The target is 8-oxo-dGTP diphosphatase from Desulfonatronovibrio: MEWIKVAAGIVVKESLVLIVKRPPGKTLAGFWEFPGGKAEPGESVENALKRELQEEISIKPVDFWLWTSIKKSYDHINAHVHFFIVNSFEGQVHSREKQELIWIHPADINEKDFLPADREILKKVVHIL

The starting antibody Fv has a heavy chain (HC) and a light chain (LC), each numbered sequentially: VH: EVQLVESGGGLVQPGGSLRLSCAASGFNIEFYITHWVRQAPGKGLEWVAGINPLFDETYYADSVKGRFTISADTSKNTAYLQMNSLRAEDTAVYYCARHEIPSGPYFEYWGQGTLVTVSS VL: DIQMTQSPSSLSASVGDRVTITCRASQDVYNNLAWYQQKPGKAPKLLISWANKLQSGVPSRFSGSGSGTDFTLTISSLQPEDFATYYCQQYSEHPITFGQGTKVEIK

Folding the sequences together gives this model.
Amino acid sequence: MEWIKVAAGIVVKESLVLIVKRPPGKTLAGFWEFPGGKAEPGESVENALKRELQEEISIKPVDFWLWTSIKKSYDHINAHVHFFIVNSFEGQVHSREKQELIWIHPADINEKDFLPADREILKKVVHIL
Amino acid sequence: EVQLVESGGGLVQPGGSLRLSCAASGFNIEFYITHWVRQAPGKGLEWVAGINPLFDETYYADSVKGRFTISADTSKNTAYLQMNSLRAEDTAVYYCARHEIPSGPYFEYWGQGTLVTVSS
Amino acid sequence: DIQMTQSPSSLSASVGDRVTITCRASQDVYNNLAWYQQKPGKAPKLLISWANKLQSGVPSRFSGSGSGTDFTLTISSLQPEDFATYYCQQYSEHPITFGQGTKVEIK
Repeated sequence: MEWIKVAAGIVVKESLVLIVKRPPGKTLAGFWEFPGGKAEPGESVENALKRELQEEISIKPVDFWLWTSIKKSYDHINAHVHFFIVNSFEGQVHSREKQELIWIHPADINEKDFLPADREILKKVVHIL
Repeated sequence: EVQLVESGGGLVQPGGSLRLSCAASGFNIEFYITHWVRQAPGKGLEWVAGINPLFDETYYADSVKGRFTISADTSKNTAYLQMNSLRAEDTAVYYCARHEIPSGPYFEYWGQGTLVTVSS
Repeated sequence: DIQMTQSPSSLSASVGDRVTITCRASQDVYNNLAWYQQKPGKAPKLLISWANKLQSGVPSRFSGSGSGTDFTLTISSLQPEDFATYYCQQYSEHPITFGQGTKVEIK
């Protein structure tokens, strides 16, 4: 019925992207994903991206833009995921929510270890880096 | 080197059709978003349409939606703008433009433009 | 749609003058703003991206500032080759929109 706005960041550094591992206790724990999260009520997806990247991995995105968005329906939720490319950021990446973090070339990511809903995006990121 | 070459402009009557081509070289259009931007004589720039072949996504300005269709033939490395139901206000120089990914949708590369004149 | 409004629509200036052009967005576009220069019969040329990042090969007399809704292009010392029309462009959301242009003419 209603679409929940989600922001996800494809954070790029020197042809690598930053991916995070979903922590224990969450649904689909152990899968890798692009960092991000749900927008709060009244929050733009751009501000959600800024807030989530600060909260999860301690960076402030500086140059970023919306690359694509995908509407996906899951059991009990409808998500409209906005994928931003983040070209530059301030701060040093470190986990604030006990996630594993890695910088990796998209072609080196084992697709089966990546969040199933985001595998289509992952395949396409390979072509733009 | 990146190049964009537009063709297909000309004189057409109101209600007529034209197809513009944007031949690309120096890059593969499949992995970039290609745009059309037009400029009526003595007027400013107006974004018209964009295509992202990677996601099969097309975008249109409201002024052309339903009349214009943007497409790409990746085997020919060429984007197209099919313009139907043309009106006098569609008279403009039509530019093809591209931006870098992951940069942003600001246009570093432009073609030379092709003139479309819609007149009785 | 995000409306981009430039001021002034035109100006006359002499070589050596400091020129300031403003661009106002109808809603927050963050730093997603570019500036272009266009001369008659030519395609636009990108000057600045991300509100303040000078493109390679663009003279350092050009600078950009601002964020959110209010942006400025400054030419610190106008040169003969700078007489042209200048456009701002937002790329925060679709549709991409341009300002109406500012014509800089020789006095």

All structures and binding outcomes here come from computation, not measurement.

How does HC Phe55Pro affect affinity, given that the phenylalanine rests against the target's Trp67, Thr68, Ile121 and Lys124? Predicted affinity falls sharply, and no reliable binding pose emerges. Proline probably covers too little of this largely nonpolar patch and may distort the loop.

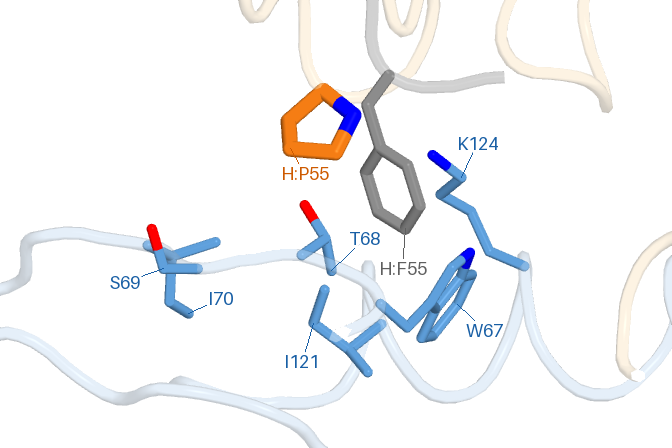
HC Phe55Pro is shown with the old side chain gray, the new one orange, and target residues including Trp67, Thr68, Ile121 and Lys124 blue. Here and below, any dashes link polar atoms that lie close in one sampled model; a bond that most other predictions lack is treated as absent in the text.

What do HC Leu54Tyr, HC Gly104Phe and LC Asn31Tyr together do to recognition? The leucine lies against target Trp67 and Lys124, hydrogen-bonding to the latter through its backbone. The glycine grazes target Trp65, and the asparagine hydrogen-bonds to target Asp63 and the Val62 backbone. Modelled recognition suffers badly, leaving no dependable pose. The added rings may crowd the interface, but none can be blamed individually.

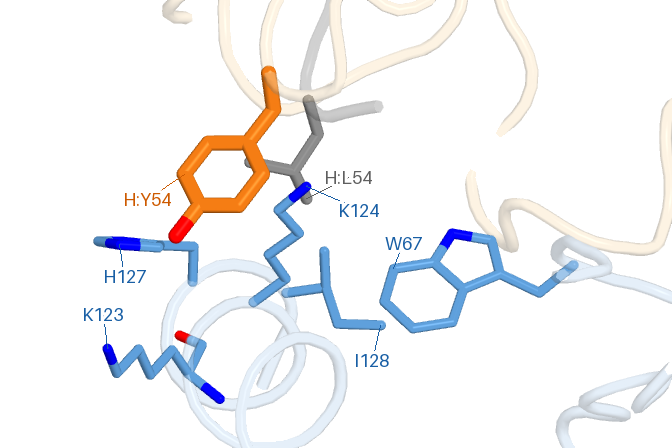
HC Leu54Tyr is overlaid on the earlier pose near target Trp67, Lys124 and His127.

Would HC Leu54Glu, replacing that same CDR-H2 leucine beside target Trp67 and Lys124, be worth keeping? No, predicted binding declines. The glutamate retains the Lys124 contacts and hydrogen-bonds to target His127, but leaves Trp67. Other contacts appear elsewhere, while HC Ser103 loses its backbone bond to target Asn87. A charged group seems a poor substitute for leucine's nonpolar surface.

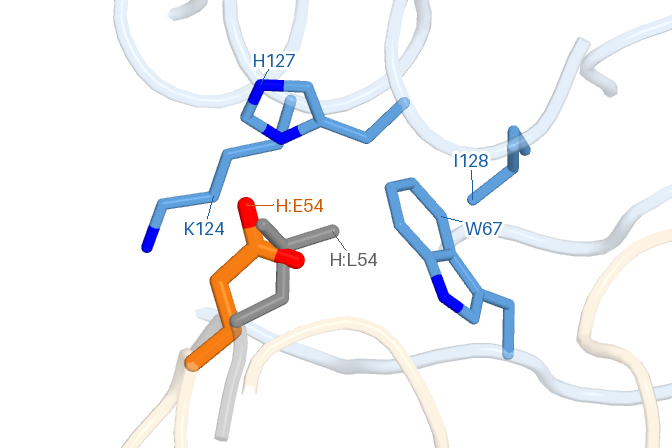
HC Leu54Glu appears with target Trp67, Lys124, His127 and Ile128.

How does affinity respond to HC Leu54Phe, HC Phe55Asn and LC Lys53Asn? The HC pair covers the target patch around Trp67 and Lys124, and the lysine forms a salt bridge with target Asp63. Computed affinity drops steeply. HC Phe54 contacts that patch, but HC Asn55 abandons it for a hydrogen bond to the target's Ser69 backbone. The salt bridge disappears, as does HC Glu57's bond to target Thr68. Any of these losses could contribute.

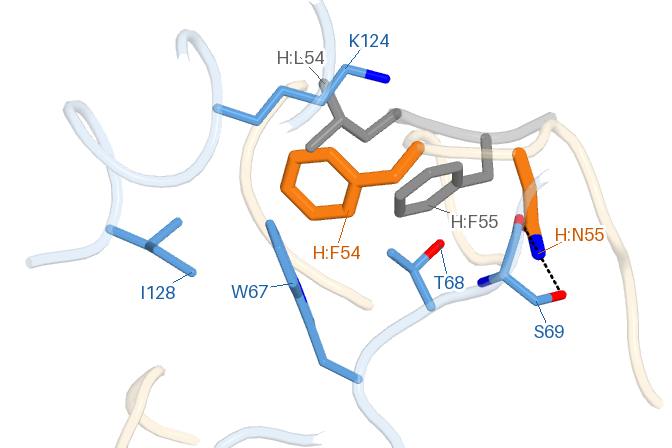
HC Leu54Phe and HC Phe55Asn are shown near target Trp67, Thr68, Ser69 and Lys124, with the old binder overlaid on the new pose.

What happens to recognition with LC Asn32Tyr, where the asparagine only brushes target Phe64 and Trp65? Recognition is predicted to suffer. The tyrosine hydrogen-bonds to the Phe64 backbone, but HC Pro102 and HC Ser103 lose their backbone bonds to target Asn87. The larger residue may nudge CDR-H3 out of position.

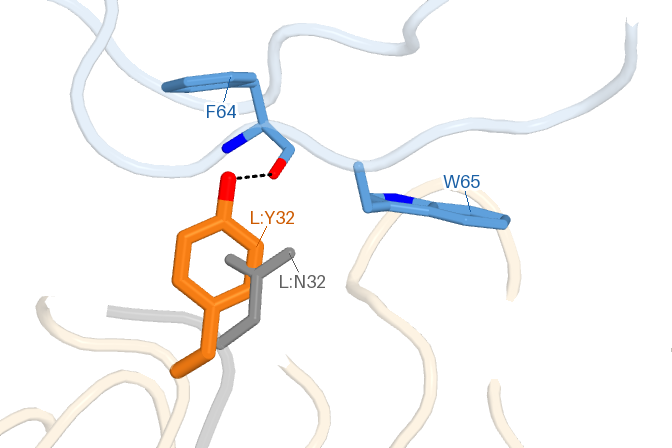
LC Asn32Tyr is drawn beside target Phe64 and Trp65.

Is HC Leu54Phe worth adopting alone, in place of the leucine against target Trp67 and Lys124? No, expected binding declines severely, and no trustworthy pose is found. Since phenylalanine is also hydrophobic, the site probably depends on leucine's size and shape too.

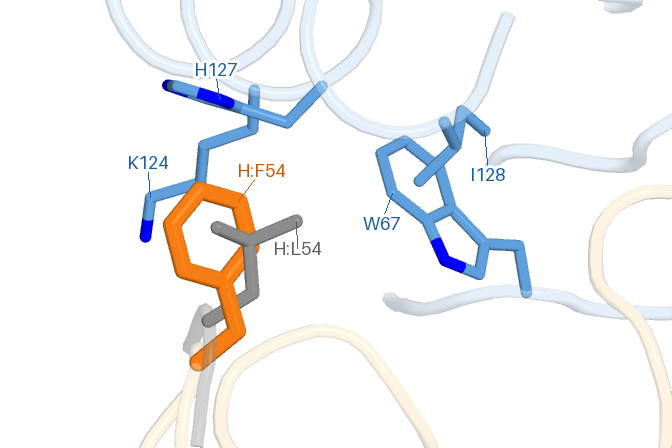
HC Leu54Phe is shown with target Trp67, Lys124, His127 and Ile128.

What does HC Phe55Asn alone do to affinity, removing the ring from target Trp67, Thr68, Ile121 and Lys124? Predicted affinity decreases greatly, with no settled pose. As with proline, a shorter side chain likely leaves the patch uncovered, and this one is polar besides.

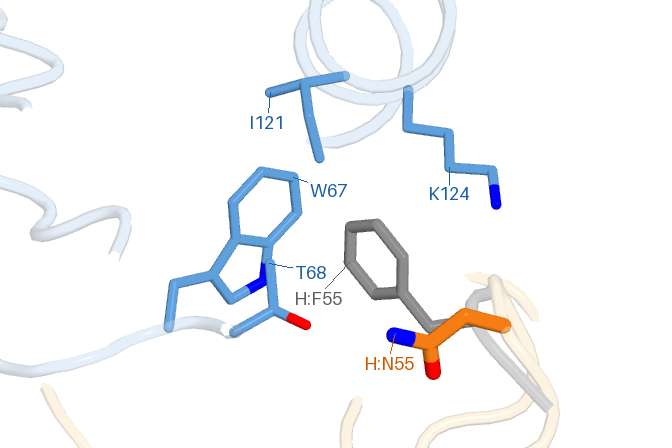
HC Phe55Asn is overlaid on the earlier pose beside target Trp67, Thr68, Ile121 and Lys124.

How well is the target recognised after HC Gly104Ala and HC Pro105Thr? In CDR-H3, the glycine skims target Trp65 and the proline sits against it. Modelled recognition is much poorer, and the pose becomes uncertain. Glycine permits unusual backbone angles and proline restricts them, so either mutation might reshape the loop.

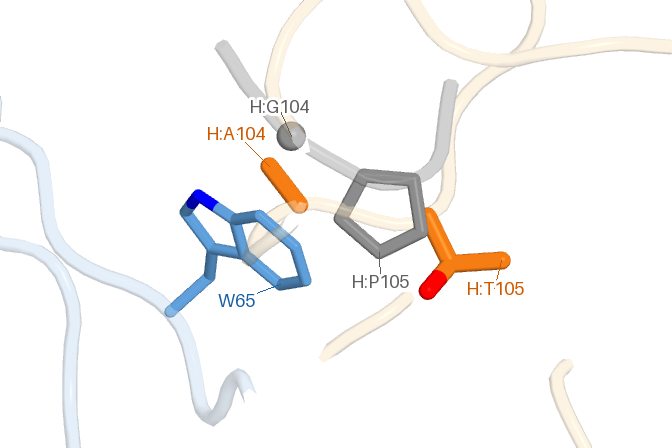
HC Gly104Ala and HC Pro105Thr are overlaid on the earlier pose beside target Trp65.

Would HC Phe31Leu, HC Pro105Arg and LC Lys53Glu be worth keeping together? The original residues meet target His127, Trp65 and Asp63, respectively. No, predicted binding declines heavily. The leucine makes no lasting contact, while the arginine stays on Trp65 and hydrogen-bonds to the target's Leu66 backbone. The glutamate puts negative charge beside Asp63. Repulsion is a plausible cause, though this trial cannot separate it from the other changes.

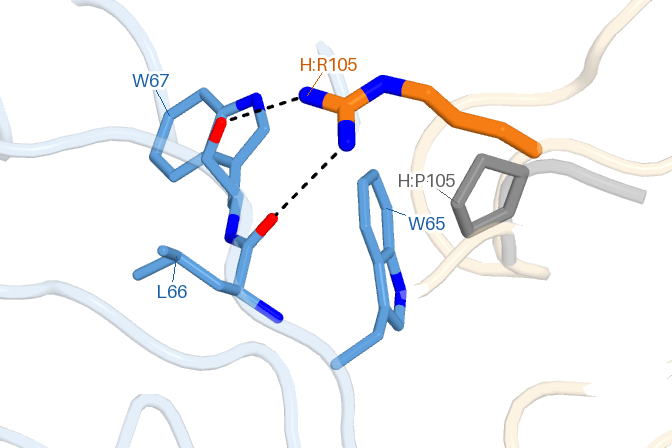
HC Pro105Arg appears with target Trp65, Leu66 and Trp67.

Nothing has yet displaced the starting design. How does LC Ser92His change its affinity, where the CDR-L3 serine scarcely reaches target Glu46? Predicted affinity increases, making this the best design so far. Histidine rests against Glu46 and hydrogen-bonds to it, although HC Pro102 loses touch with target Ile85. The longer polar side chain apparently spans a gap that serine could not.

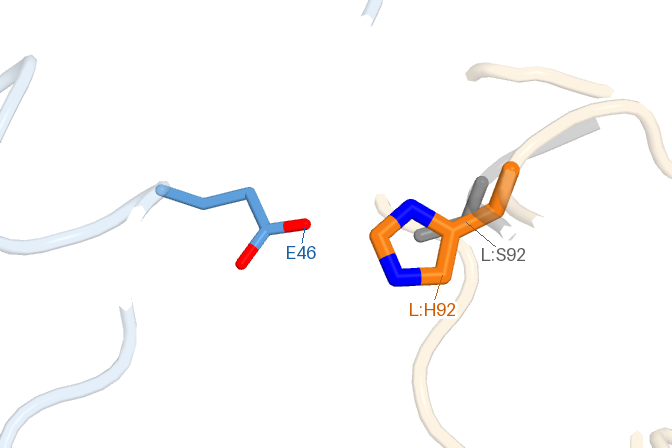
LC Ser92His is drawn beside target Glu46.

With LC His92 carried forward, what does HC Leu54Asn do to recognition? The leucine now contacts target Lys124 through packing and a backbone hydrogen bond. Computed recognition suffers greatly. Asparagine keeps the same contacts, so they do not explain the drop, although leucine's nonpolar character may matter.

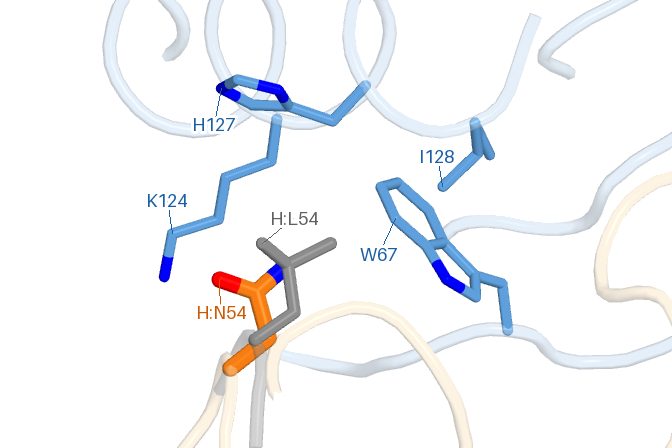
HC Leu54Asn is shown with target Trp67, Lys124, His127 and Ile128.

Is HC Phe55Met worth adopting at the position facing target Trp67, Thr68, Ile121 and Lys124? Yes, predicted binding improves, and the mutation joins LC His92. Methionine gives up Ile121 but keeps the rest, and HC Leu54 gains contact with target His127. Unlike proline or asparagine, it is long, flexible and nonpolar, which may let it cover the patch while its neighbour settles.

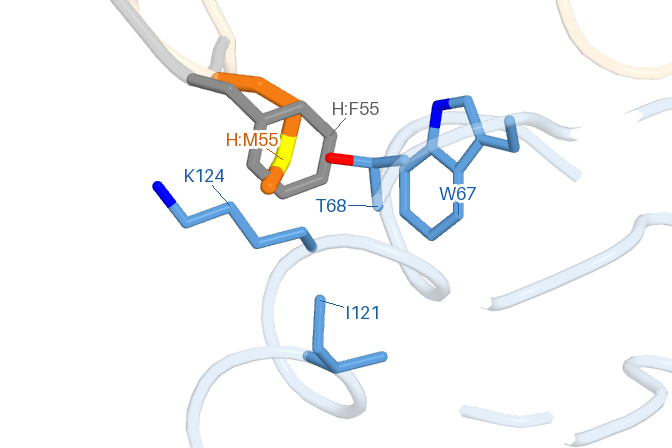
HC Phe55Met appears with target Trp67, Thr68, Ile121 and Lys124.

What effect do HC Asn52Gln and HC Ser103Lys have on affinity? The asparagine just reaches target Trp67, and the serine lightly touches target Trp65 and Asn87. Expected affinity increases, and both are carried forward. Glutamine hydrogen-bonds to Trp67, plausibly thanks to its extra length, while the lysine bonds to Trp65 through its backbone. Their separate contributions are unknown.

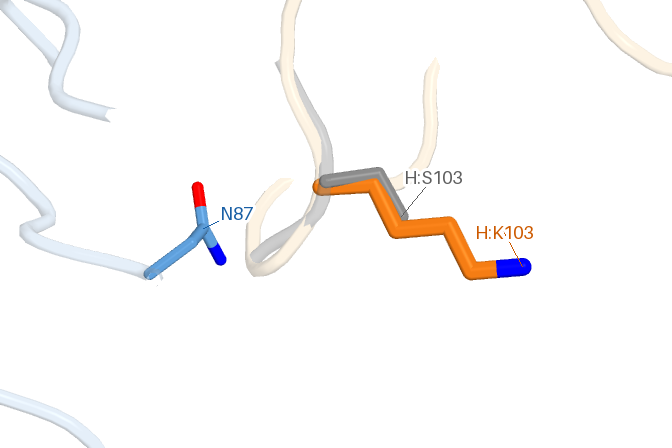
HC Ser103Lys is drawn near target Asn87.

Does LC Asn31Ser alter recognition, given the asparagine's hydrogen bonds to target Asp63 and the Val62 backbone? Predicted recognition looks essentially the same, so the best design so far stands. Serine preserves those bonds, suggesting that either small polar residue serves.

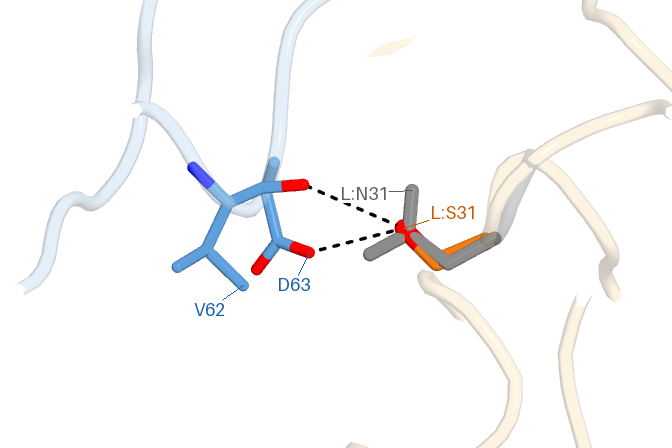
LC Asn31Ser is shown with target Val62 and Asp63.

Would LC Asn31Ser be worth keeping alongside HC Glu108Asp and LC Tyr91Gly? The asparagine bonds to target Val62 and Asp63, while the glutamate and tyrosine have no persistent target contact. Yes, modelled binding improves, and all three stay. Serine keeps the bonds, and neither other new residue engages the target. LC Tyr30 gains contact with target Phe64 and LC Trp50 with target Asn87, while HC Lys103 loses its bond to target Trp65. Since serine alone made little difference, the other mutations may act indirectly by resettling the loops.

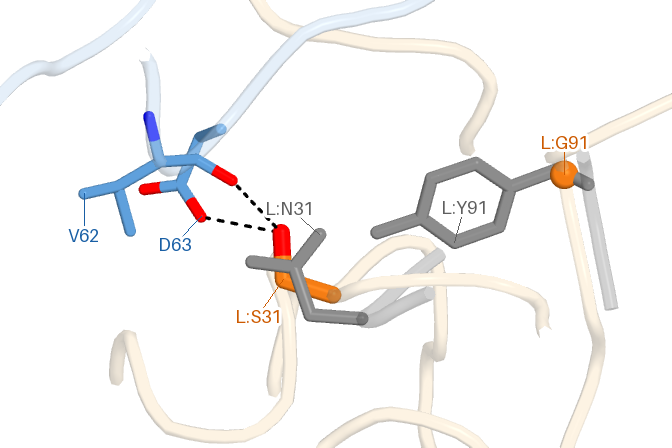
LC Asn31Ser and LC Tyr91Gly are shown with target Val62 and Asp63.

This design is the best overall, with a confidently modelled interface and far better predicted binding than the start. It carries HC Asn52Gln, HC Phe55Met, HC Ser103Lys, HC Glu108Asp, LC Asn31Ser, LC Tyr91Gly and LC Ser92His: VH: EVQLVESGGGLVQPGGSLRLSCAASGFNIEFYITHWVRQAPGKGLEWVAGIQPLMDETYYADSVKGRFTISADTSKNTAYLQMNSLRAEDTAVYYCARHEIPKGPYFDYWGQGTLVTVSS VL: DIQMTQSPSSLSASVGDRVTITCRASQDVYSNLAWYQQKPGKAPKLLISWANKLQSGVPSRFSGSGSGTDFTLTISSLQPEDFATYYCQQGHEHPITFGQGTKVEIK

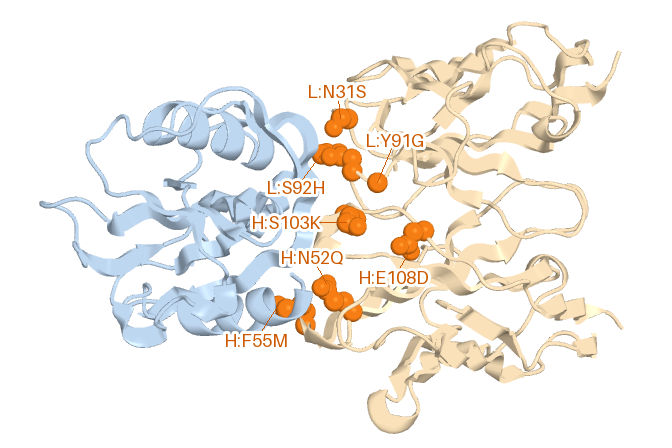
The final complex shows the target in pale blue, the binder in pale orange and the changed side chains as orange spheres.

The predictions favor nonpolar cover around the target's Trp67 and Lys124, with leucine at HC 54 and methionine, ahead of phenylalanine, at HC 55. Beside them, HC Gln52 and HC Glu57 supply hydrogen bonds, and HC Phe31 meets target His127. Target Trp65 is covered by HC His99, HC Ile101, HC Pro105 and LC Trp50. Target Asp63 pairs with the positive LC Lys53 and a small polar residue at LC 31, while target Glu46 suits histidine at LC 92.

They disfavor polar or aromatic replacements at HC 54, proline or asparagine at HC 55, and tyrosine at LC 32. On evidence from combined mutations only, they also argue against changing HC Gly104 and HC Pro105 or placing negative charge beside target Asp63.